# Editing a nanobody against an unannotated Lentimonas protein

The surface this nanobody covered was a set of strands bearing hydrophobic and small side chains, bordered by loops rich in aspartate and glutamate. It belonged to an unannotated protein from an unclassified Lentimonas, and the sequence used may represent just one domain.

Target sequence: MNTLKALLLIATALFLGGCASTPKSIAGNYALLSLTGSDATIDEPIIMHVRDTSIAGSGPVNQWQAPIEDDEIGQMITTRRAGPPNMMQFESDLISALEGSEFELDGRGKLTFTKKRKVTAVFQYVDVEPETSASKE

Starting nanobody: EVQLVESGGGLVQPGGSLRLSCTASGMTYRFNLMGWYRQAPGNQRELAATILNNGILIYADSVKGRFTISRDKNTVYLQMNSLKPEDTAVYYCHLFIITRSNKNPSYWGQGTQVTVSS

Here is the predicted structure of the unmutated complex.
Amino acid sequence: MNTLKALLLIATALFLGGCASTPKSIAGNYALLSLTGSDATIDEPIIMHVRDTSIAGSGPVNQWQAPIEDDEIGQMITTRRAGPPNMMQFESDLISALEGSEFELDGRGKLTFTKKRKVTAVFQYVDVEPETSASKE
Amino acid sequence: EVQLVESGGGLVQPGGSLRLSCTASGMTYRFNLMGWYRQAPGNQRELAATILNNGILIYADSVKGRFTISRDKNTVYLQMNSLKPEDTAVYYCHLFIITRSNKNPSYWGQGTQVTVSS
């Protein structure tokens, strides 16, 4: 009694029947621009990969992901590696900034996350290398 | 292979200016970030400034208004004005390749010393 069509119909119905209540089309790749209130430092950029119904990324210590539910970021799930205290603190701040946040993408590719009407994080749309890319020259 | 060559560091008095440059050779990637990180003795390496492939600039709060990053093709520059003793650090050029995965190649220069002292 498996209903693959039921899952597709639910997703299709949500997409067709409630544009305001369905995930906005923010699929793409984004670089972190700022993280509100964080004093911690990191030593590499943070890239977030956004799909139709989820976000995912890595760094500074762990891989992390969350679903996108009703135009909000759901519960964050992470790997559990230990790292330097300042990087662990930054990661904790980043997870807190994203989990339960609302988001808005502007016309210039700036993706802004807010909680309780305050900006918690800002990302910028970026182009990425093709998956099969090798040396181009 | 990608190689990064930095230059422009040195000793300067407080209030002075320096201009760092870094050229990436062996560069075959179109979508990447170039920037500058710094490391003072006893501290972790931290962002100073970076420039996204769409021209957006990112600065650490500690350098906003004093440092200006710019880029021309595979060369990135950091203009450092109103230098303070707290800016004393080794400055590293950084190249970050943006991929579809969680594994993004990262390249570092050997570093150039900036010393701000009277």
């Amino acid at each position: 009694m498996n209903t693959l069509k039921a899952l597709l119909l639910i997703a299709t119905a949500l997409f067709l029947g409630g544009c305001a209540s369905t995930p906005k089309s923010i699929a793409g790749n984004y670089a972190l621009l700022s993280l509100t209130g964080s004093d911690a430092t990191i030593d590499e950029p943070i890239i977030m990969h956004v799909r139709d119904t989820s976000i995912a990324g890595s760094g500074p210590v762990n891989q992390w992901q969350a679903p996108i539910e009703d135009d909000e970021i759901g519960q964050m799930i992470t790997t559990r590696r230990a790292g330097p205290p300042n990087m662990m603190q930054f990661e904790s701040d980043l997870i807190s900034a994203l989990e339960g946040s609302e988001f808005e993408l502007d016309g210039r590719g700036k993706l802004t996350f807010t909680k309780k009407r305050k900006v918690t994080a800002v990302f910028q749309y970026v182009d990425v290398e093709p998956e099969t890319s090798a040396s181009k020259e | 292979e990608v190689q990064l060559v930095e230059s422009g560091g040195g000793l300067v008095q407080p209030g002075g200016s320096l201009r760092l440059s870094c050229t990436a050779s062996g560069m075959t990637y179109r979508f990447n970030l170039m920037g500058w990180y710094r490391q003072a003795p006893g501290n972790q390496r931290e962002l100073a400034a970076t420039i996204l492939n769409n021209g957006i600039l990112i600065y650490a709060d500690s350098v906003k208004g004093r440092f200006t990053i710019s880029r021309d093709k595979n060369t990135v520059y950091l203009q450092m004005n109103s230098l303070k003793p707290e800016d004393t650090a080794v400055y590293y050029c950084h190249l970050f390749i943006i991929t579809r995965s969680n594994k993004n190649p990262s390249y570092w220069g050997q570093g150039t010393q900036v010393t701000v002292s009277s």

Initially, the binder's CDR1 lay against target Asp127 to Glu129, CDR2 covered target Leu33 and Gln124, and CDR3 reached across target Pro45, Ile47, His49 and Val128. Framework residues met the target loop around Asp43.

All structures and outcomes here came from computational prediction, not measurement. Each variant was compared with the reference, meaning the best design up to that point.

## N102L

N102L, in CDR3, was predicted to boost binding greatly. The binder's asparagine had hydrogen-bonded to target His49 and rested on Gly57 and Ser58. Leucine gave up the hydrogen bond, kept the packing and also reached target Gln63. This patch may have been a poor place for a polar amide, which must shed water to enter an interface. The variant became the reference.

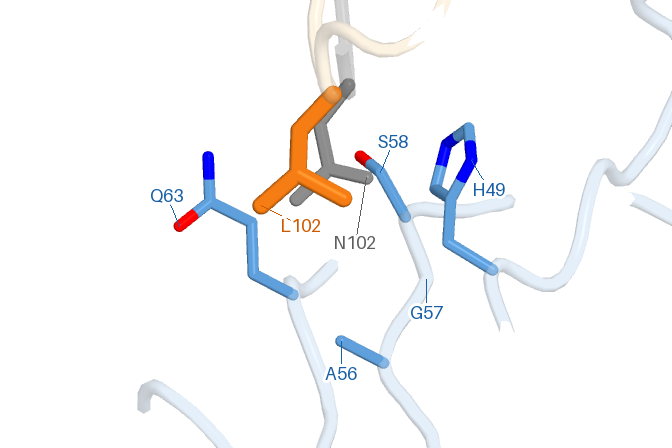
N102L, with the old side chain in gray, the new one in orange, and target His49, Ala56, Gly57, Ser58 and Gln63 in blue. Each close-up shows one of several predicted models, with close polar atoms joined by dashes; the text follows the consensus of the predictions, so the two can differ.

## K103R

Predicted affinity fell with K103R in CDR3. Neither lysine nor arginine made a lasting contact with the target. Neighboring binder Leu102 traded target Ser58 for Ala56, but that shift did not clearly explain the loss. Lysine was retained.

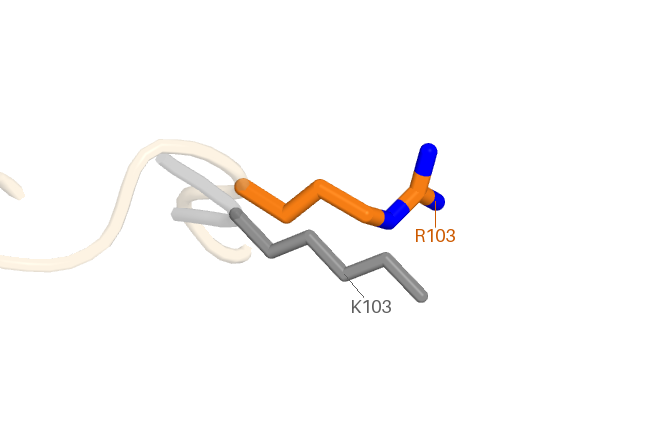
K103R, with no target residue near enough to be drawn.

## I98L/T99L

The modelled interaction got stronger with the CDR3 pair I98L/T99L. Like isoleucine, binder Leu98 lay against target Ile47, Val126 and Val128 and formed a backbone hydrogen bond with Glu129. Binder Thr99 had only grazed the target, whereas Leu99 settled against Glu129, and binder Leu102 picked up target Ala56. Closer nonpolar packing was a plausible cause, although neither edit was tested alone. Both were carried forward.

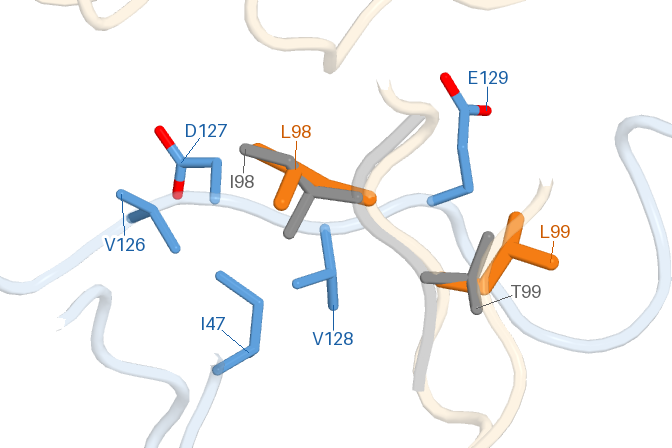
I98L/T99L beside target Ile47 and Val126 to Glu129.

## S101D

S101D was predicted to be harmful. Binder Ser101, in CDR3, had made a backbone hydrogen bond to target His49. Aspartate instead touched target Thr132 and hydrogen-bonded to Ser133. Its neighbors shifted too: binder Arg100 gained hydrogen bonds to the target backbone but left Glu131, while binder Leu102 lost target Ala56 and Gly57. The new polar contacts apparently did not repay what was lost, and serine stayed.

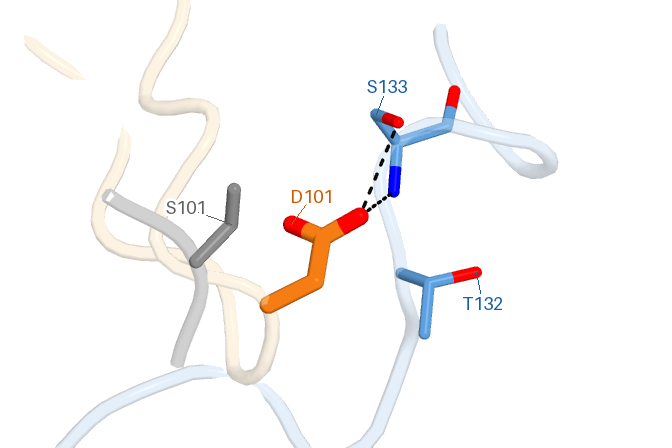
S101D with target Thr132 and Ser133.

## K103R/N104Q/S106N

Predicted binding was much weaker for K103R/N104Q/S106N, all in CDR3. Binder Arg103 brushed target Gln63, and binder position 104 exchanged a marginal contact with target Ile47 for one with His49. Binder Asn106 kept serine's hydrogen bond to target Glu44 and added packing there, while binder Gln44 lost target Pro84. These modest changes did not account for so large a drop. The reference was unchanged.

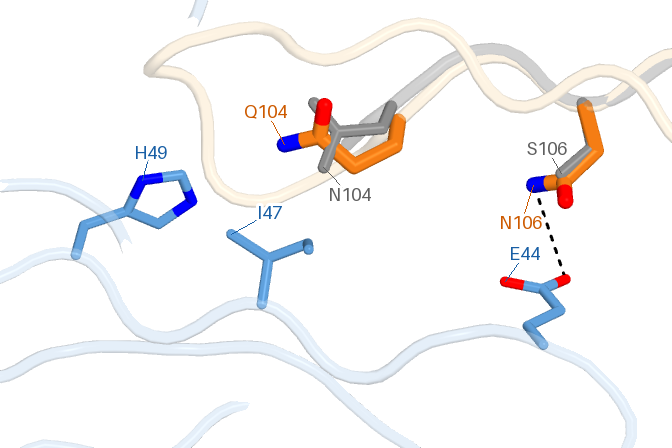
S106N and N104Q near target Glu44, Ile47 and His49.

## I56T/L102G/S106N

Predicted affinity held about level with I56T/L102G/S106N. In CDR2, binder position 56 moved from target Gln124 to target Leu33. Binder Gly102 lost leucine's packing against target Ala56, Gly57 and Gln63, while binder Asn106 still bonded to target Glu44. Binder Arg100 gained a backbone hydrogen bond with target Glu129, and binder Ser101 lost its bond to target His49.

Compensation may have hidden the cost of removing leucine, or the earlier gain may have come partly from removing asparagine. None of these edits was adopted here.

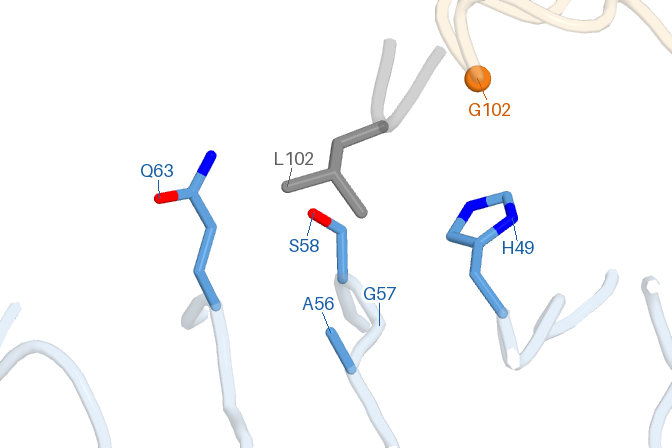
L102G facing target His49, Ala56, Gly57, Ser58 and Gln63.

## L99Y/R100N/K103L

The CDR3 combination L99Y/R100N/K103L was predicted to diminish binding sharply. Binder Leu99 had leaned on target Glu129, and binder Arg100 on target Val128 and Glu131, but their replacements made only glancing contacts. Binder Leu103 found no steady partner. Looser packing and the removal of positive charge near an acidic loop could both have contributed. The variant was dropped.

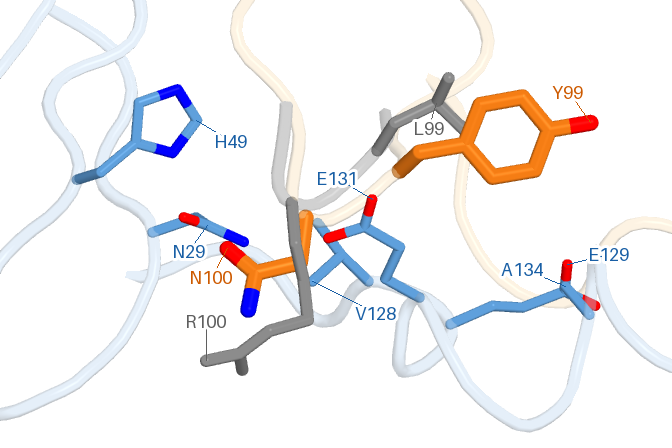
R100N and L99Y among target Asn29, His49, Val128, Glu129, Glu131 and Ala134.

## N54V

With N54V in CDR2, the modelled interaction got far weaker. Binder Asn54 had only skimmed target Gln124 and Tyr125, yet the valine variant could not be placed reliably on the target. Contacts did not explain this. Asparagine can adopt turn geometries that branched valine resists, so loop shape may have mattered. Asparagine was kept.

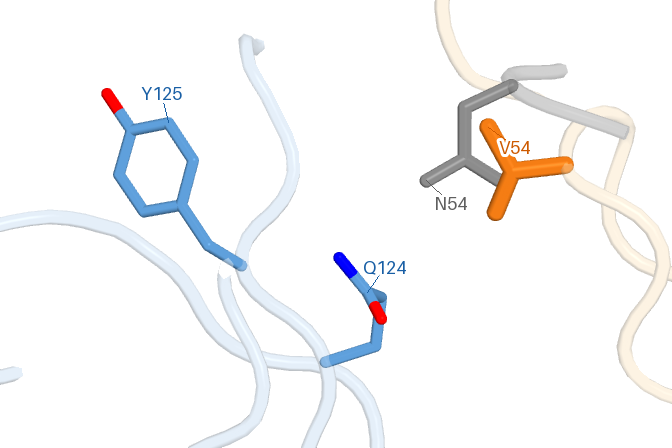
N54V near target Gln124 and Tyr125.

## Y29R/L98P/L102E

Predicted affinity fell steeply with Y29R/L98P/L102E, spanning CDR1 and CDR3. No dependable binding arrangement emerged. Proline lacks a backbone NH and could have disrupted the pairing of binder position 98 with target Glu129. The other edits removed a ring from that same glutamate and put a charge where leucine had covered target Ala56 and Gly57. No single edit could be blamed, and all were discarded.

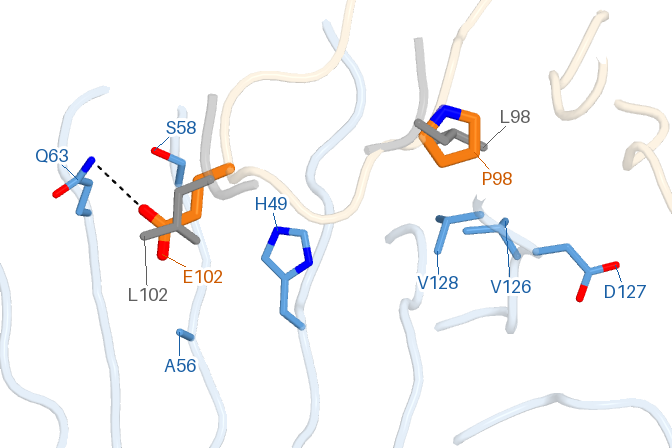
L98P and L102E with target His49, Ala56, Ser58, Gln63 and Val126 to Val128.

## S106N

On its own, S106N was predicted to diminish binding. This CDR3 asparagine preserved the hydrogen bond to target Glu44 and packed against it as well, while binder Gln44 parted from target Pro84. The local contacts offered no obvious reason for the decline, showing that added contact need not improve a prediction. Serine remained.

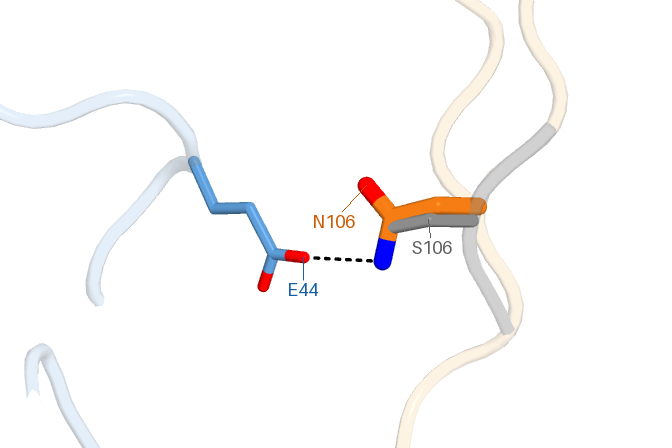
S106N next to target Glu44.

## Y29E

Y29E, in CDR1, was predicted to be very harmful. Binder Tyr29 had rested against target Glu129, and with glutamate there the nanobody's placement became uncertain. Losing the ring's broad surface, bringing like charges together, or both could have been responsible. The reference kept tyrosine.

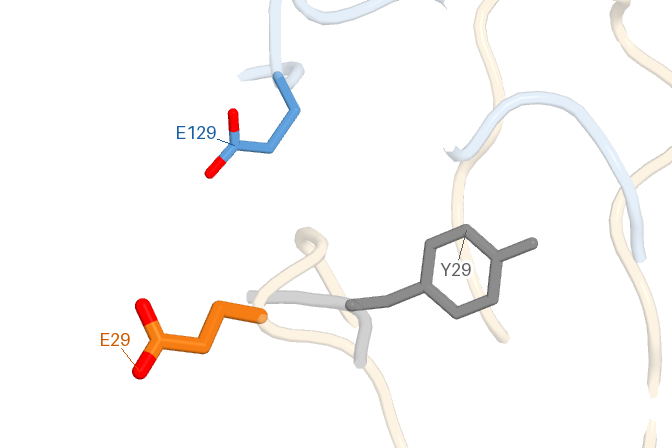
Y29E beside target Glu129.

## K103R/S106N

Predicted binding was weaker with K103R/S106N. Binder Arg103 had no stable target contact, and binder Asn106 hydrogen-bonded to target Glu44 just as serine had. The contacts left the result unexplained, although it agreed with the outcome of each CDR3 edit alone. The pair was not retained.

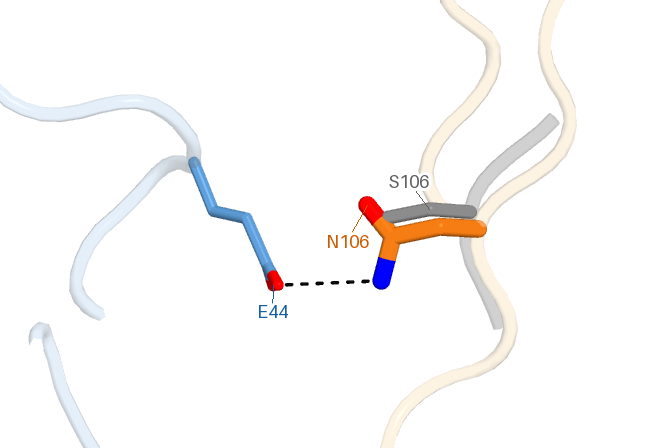
The S106N edit of this pair, with target Glu44.

## R30K

The modelled interaction got weaker with R30K in CDR1. The backbone hydrogen bond to target Glu129 survived, as did the positive charge. Farther away, binder Leu102 exchanged target Gln63 for His49, and binder Gln44 lost target Pro84. This suggested a subtle change in how the nanobody sat, and arginine stayed.

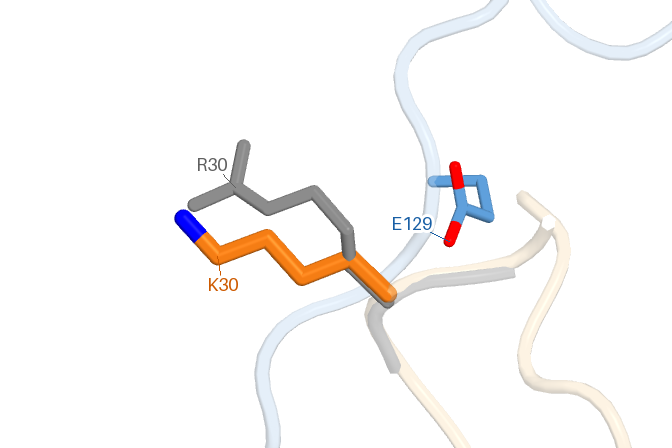
R30K alongside target Glu129.

## I56V

I56V was predicted to be harmless, with binding about unchanged. The shorter CDR2 side chain still reached target Gln124, so isoleucine's extra carbon appeared dispensable. Binder Leu52 gained target Val126 and binder Arg100 gained target Pro130, while binder Gln44 lost target Pro84. The reference was not replaced.

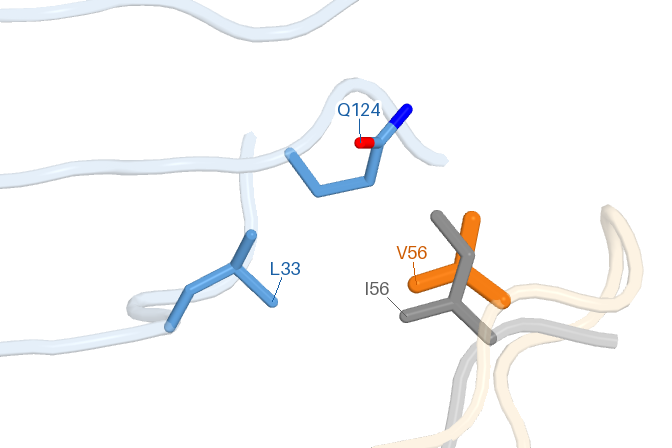
I56V with target Leu33 and Gln124.

## L33I/I56T/H94K

Predicted affinity rose with L33I/I56T/H94K, an edit in each CDR. Binder Ile33 maintained the packing against target Pro45, while binder Thr56 retained only a faint contact with target Gln124. Binder His94 had also rested on target Pro45, but lysine instead hydrogen-bonded to the backbone of target Asp43. Binder Arg45 came against Asp43 too, while binder Ser106 lost its bond to target Glu44.

A flexible, positive side chain plausibly suited this acidic loop, although lysine's contribution was not isolated. The whole variant became the reference.

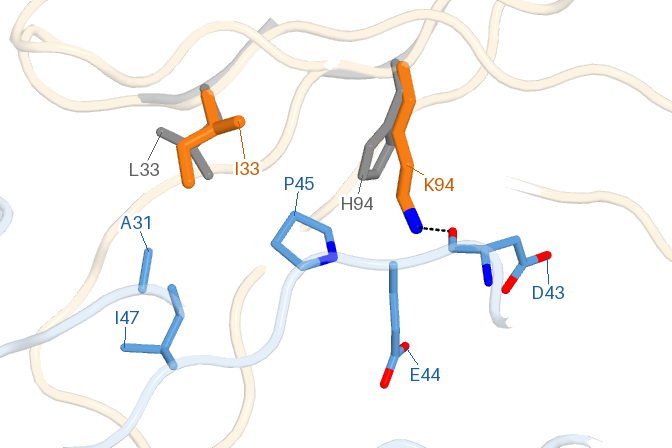
H94K and L33I with target Ala31, Asp43, Glu44, Pro45 and Ile47.

## L98Q/R100P

Predicted binding was far weaker after L98Q/R100P in CDR3, and no trustworthy complex was obtained. Glutamine introduced a polar group where leucine had met target Ile47, Val126 and Val128. Proline constrained the loop and removed the arginine that had lain against target Val128 and Glu131. Either could have been costly, and neither was kept.

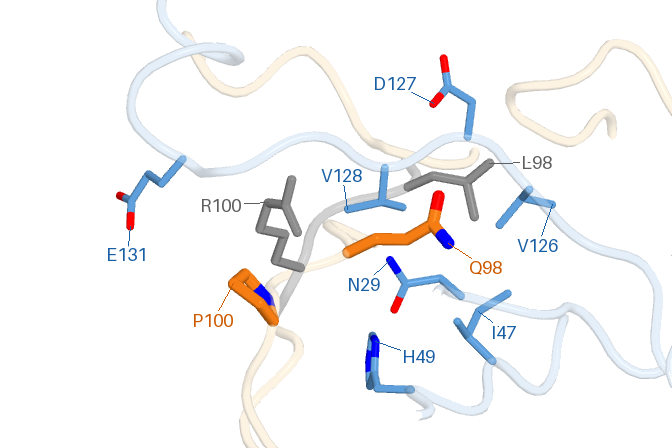
L98Q/R100P with target Asn29, Ile47, His49, Val126 to Val128 and Glu131.

## The resulting design and what the predictions favored

The best design combined L33I/I56T/H94K/I98L/T99L/N102L. Its interface was modelled confidently, and its predicted binding was much stronger than that of the starting nanobody.

Final sequence: EVQLVESGGGLVQPGGSLRLSCTASGMTYRFNIMGWYRQAPGNQRELAATILNNGTLIYADSVKGRFTISRDKNTVYLQMNSLKPEDTAVYYCKLFILLRSLKNPSYWGQGTQVTVSS

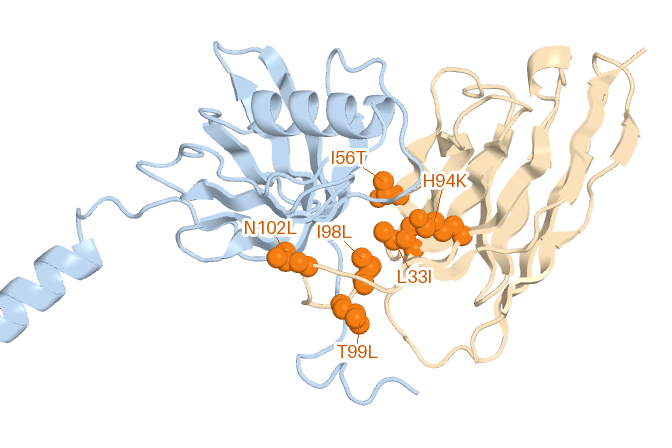
The whole final complex, with the target in pale blue, the binder in pale orange and side chains that differ from the start as orange spheres.

The predictions favored a binder that held the target's Val126 to Glu129 stretch through packing and backbone hydrogen bonds. On the binder, that meant aromatic Tyr29 and Phe31, arginine at 30 and 100, and leucine at 98 and 99. Binder Ile33 and Phe96 supplied nonpolar cover around target Pro45 and Ile47. Leucine was much preferred to asparagine at binder position 102, although glycine was tolerated in one combination. Near target Asp43, the favored design presented positive Lys94 and Arg45, while binder position 56 accepted smaller side chains.

The predictions argued against acidic residues at binder positions 29 and 101, valine at 54, and combinations placing proline or glutamine at 98. They also disfavored the conservative edits R30K, K103R and S106N, so the original residues were the safer choice at those positions.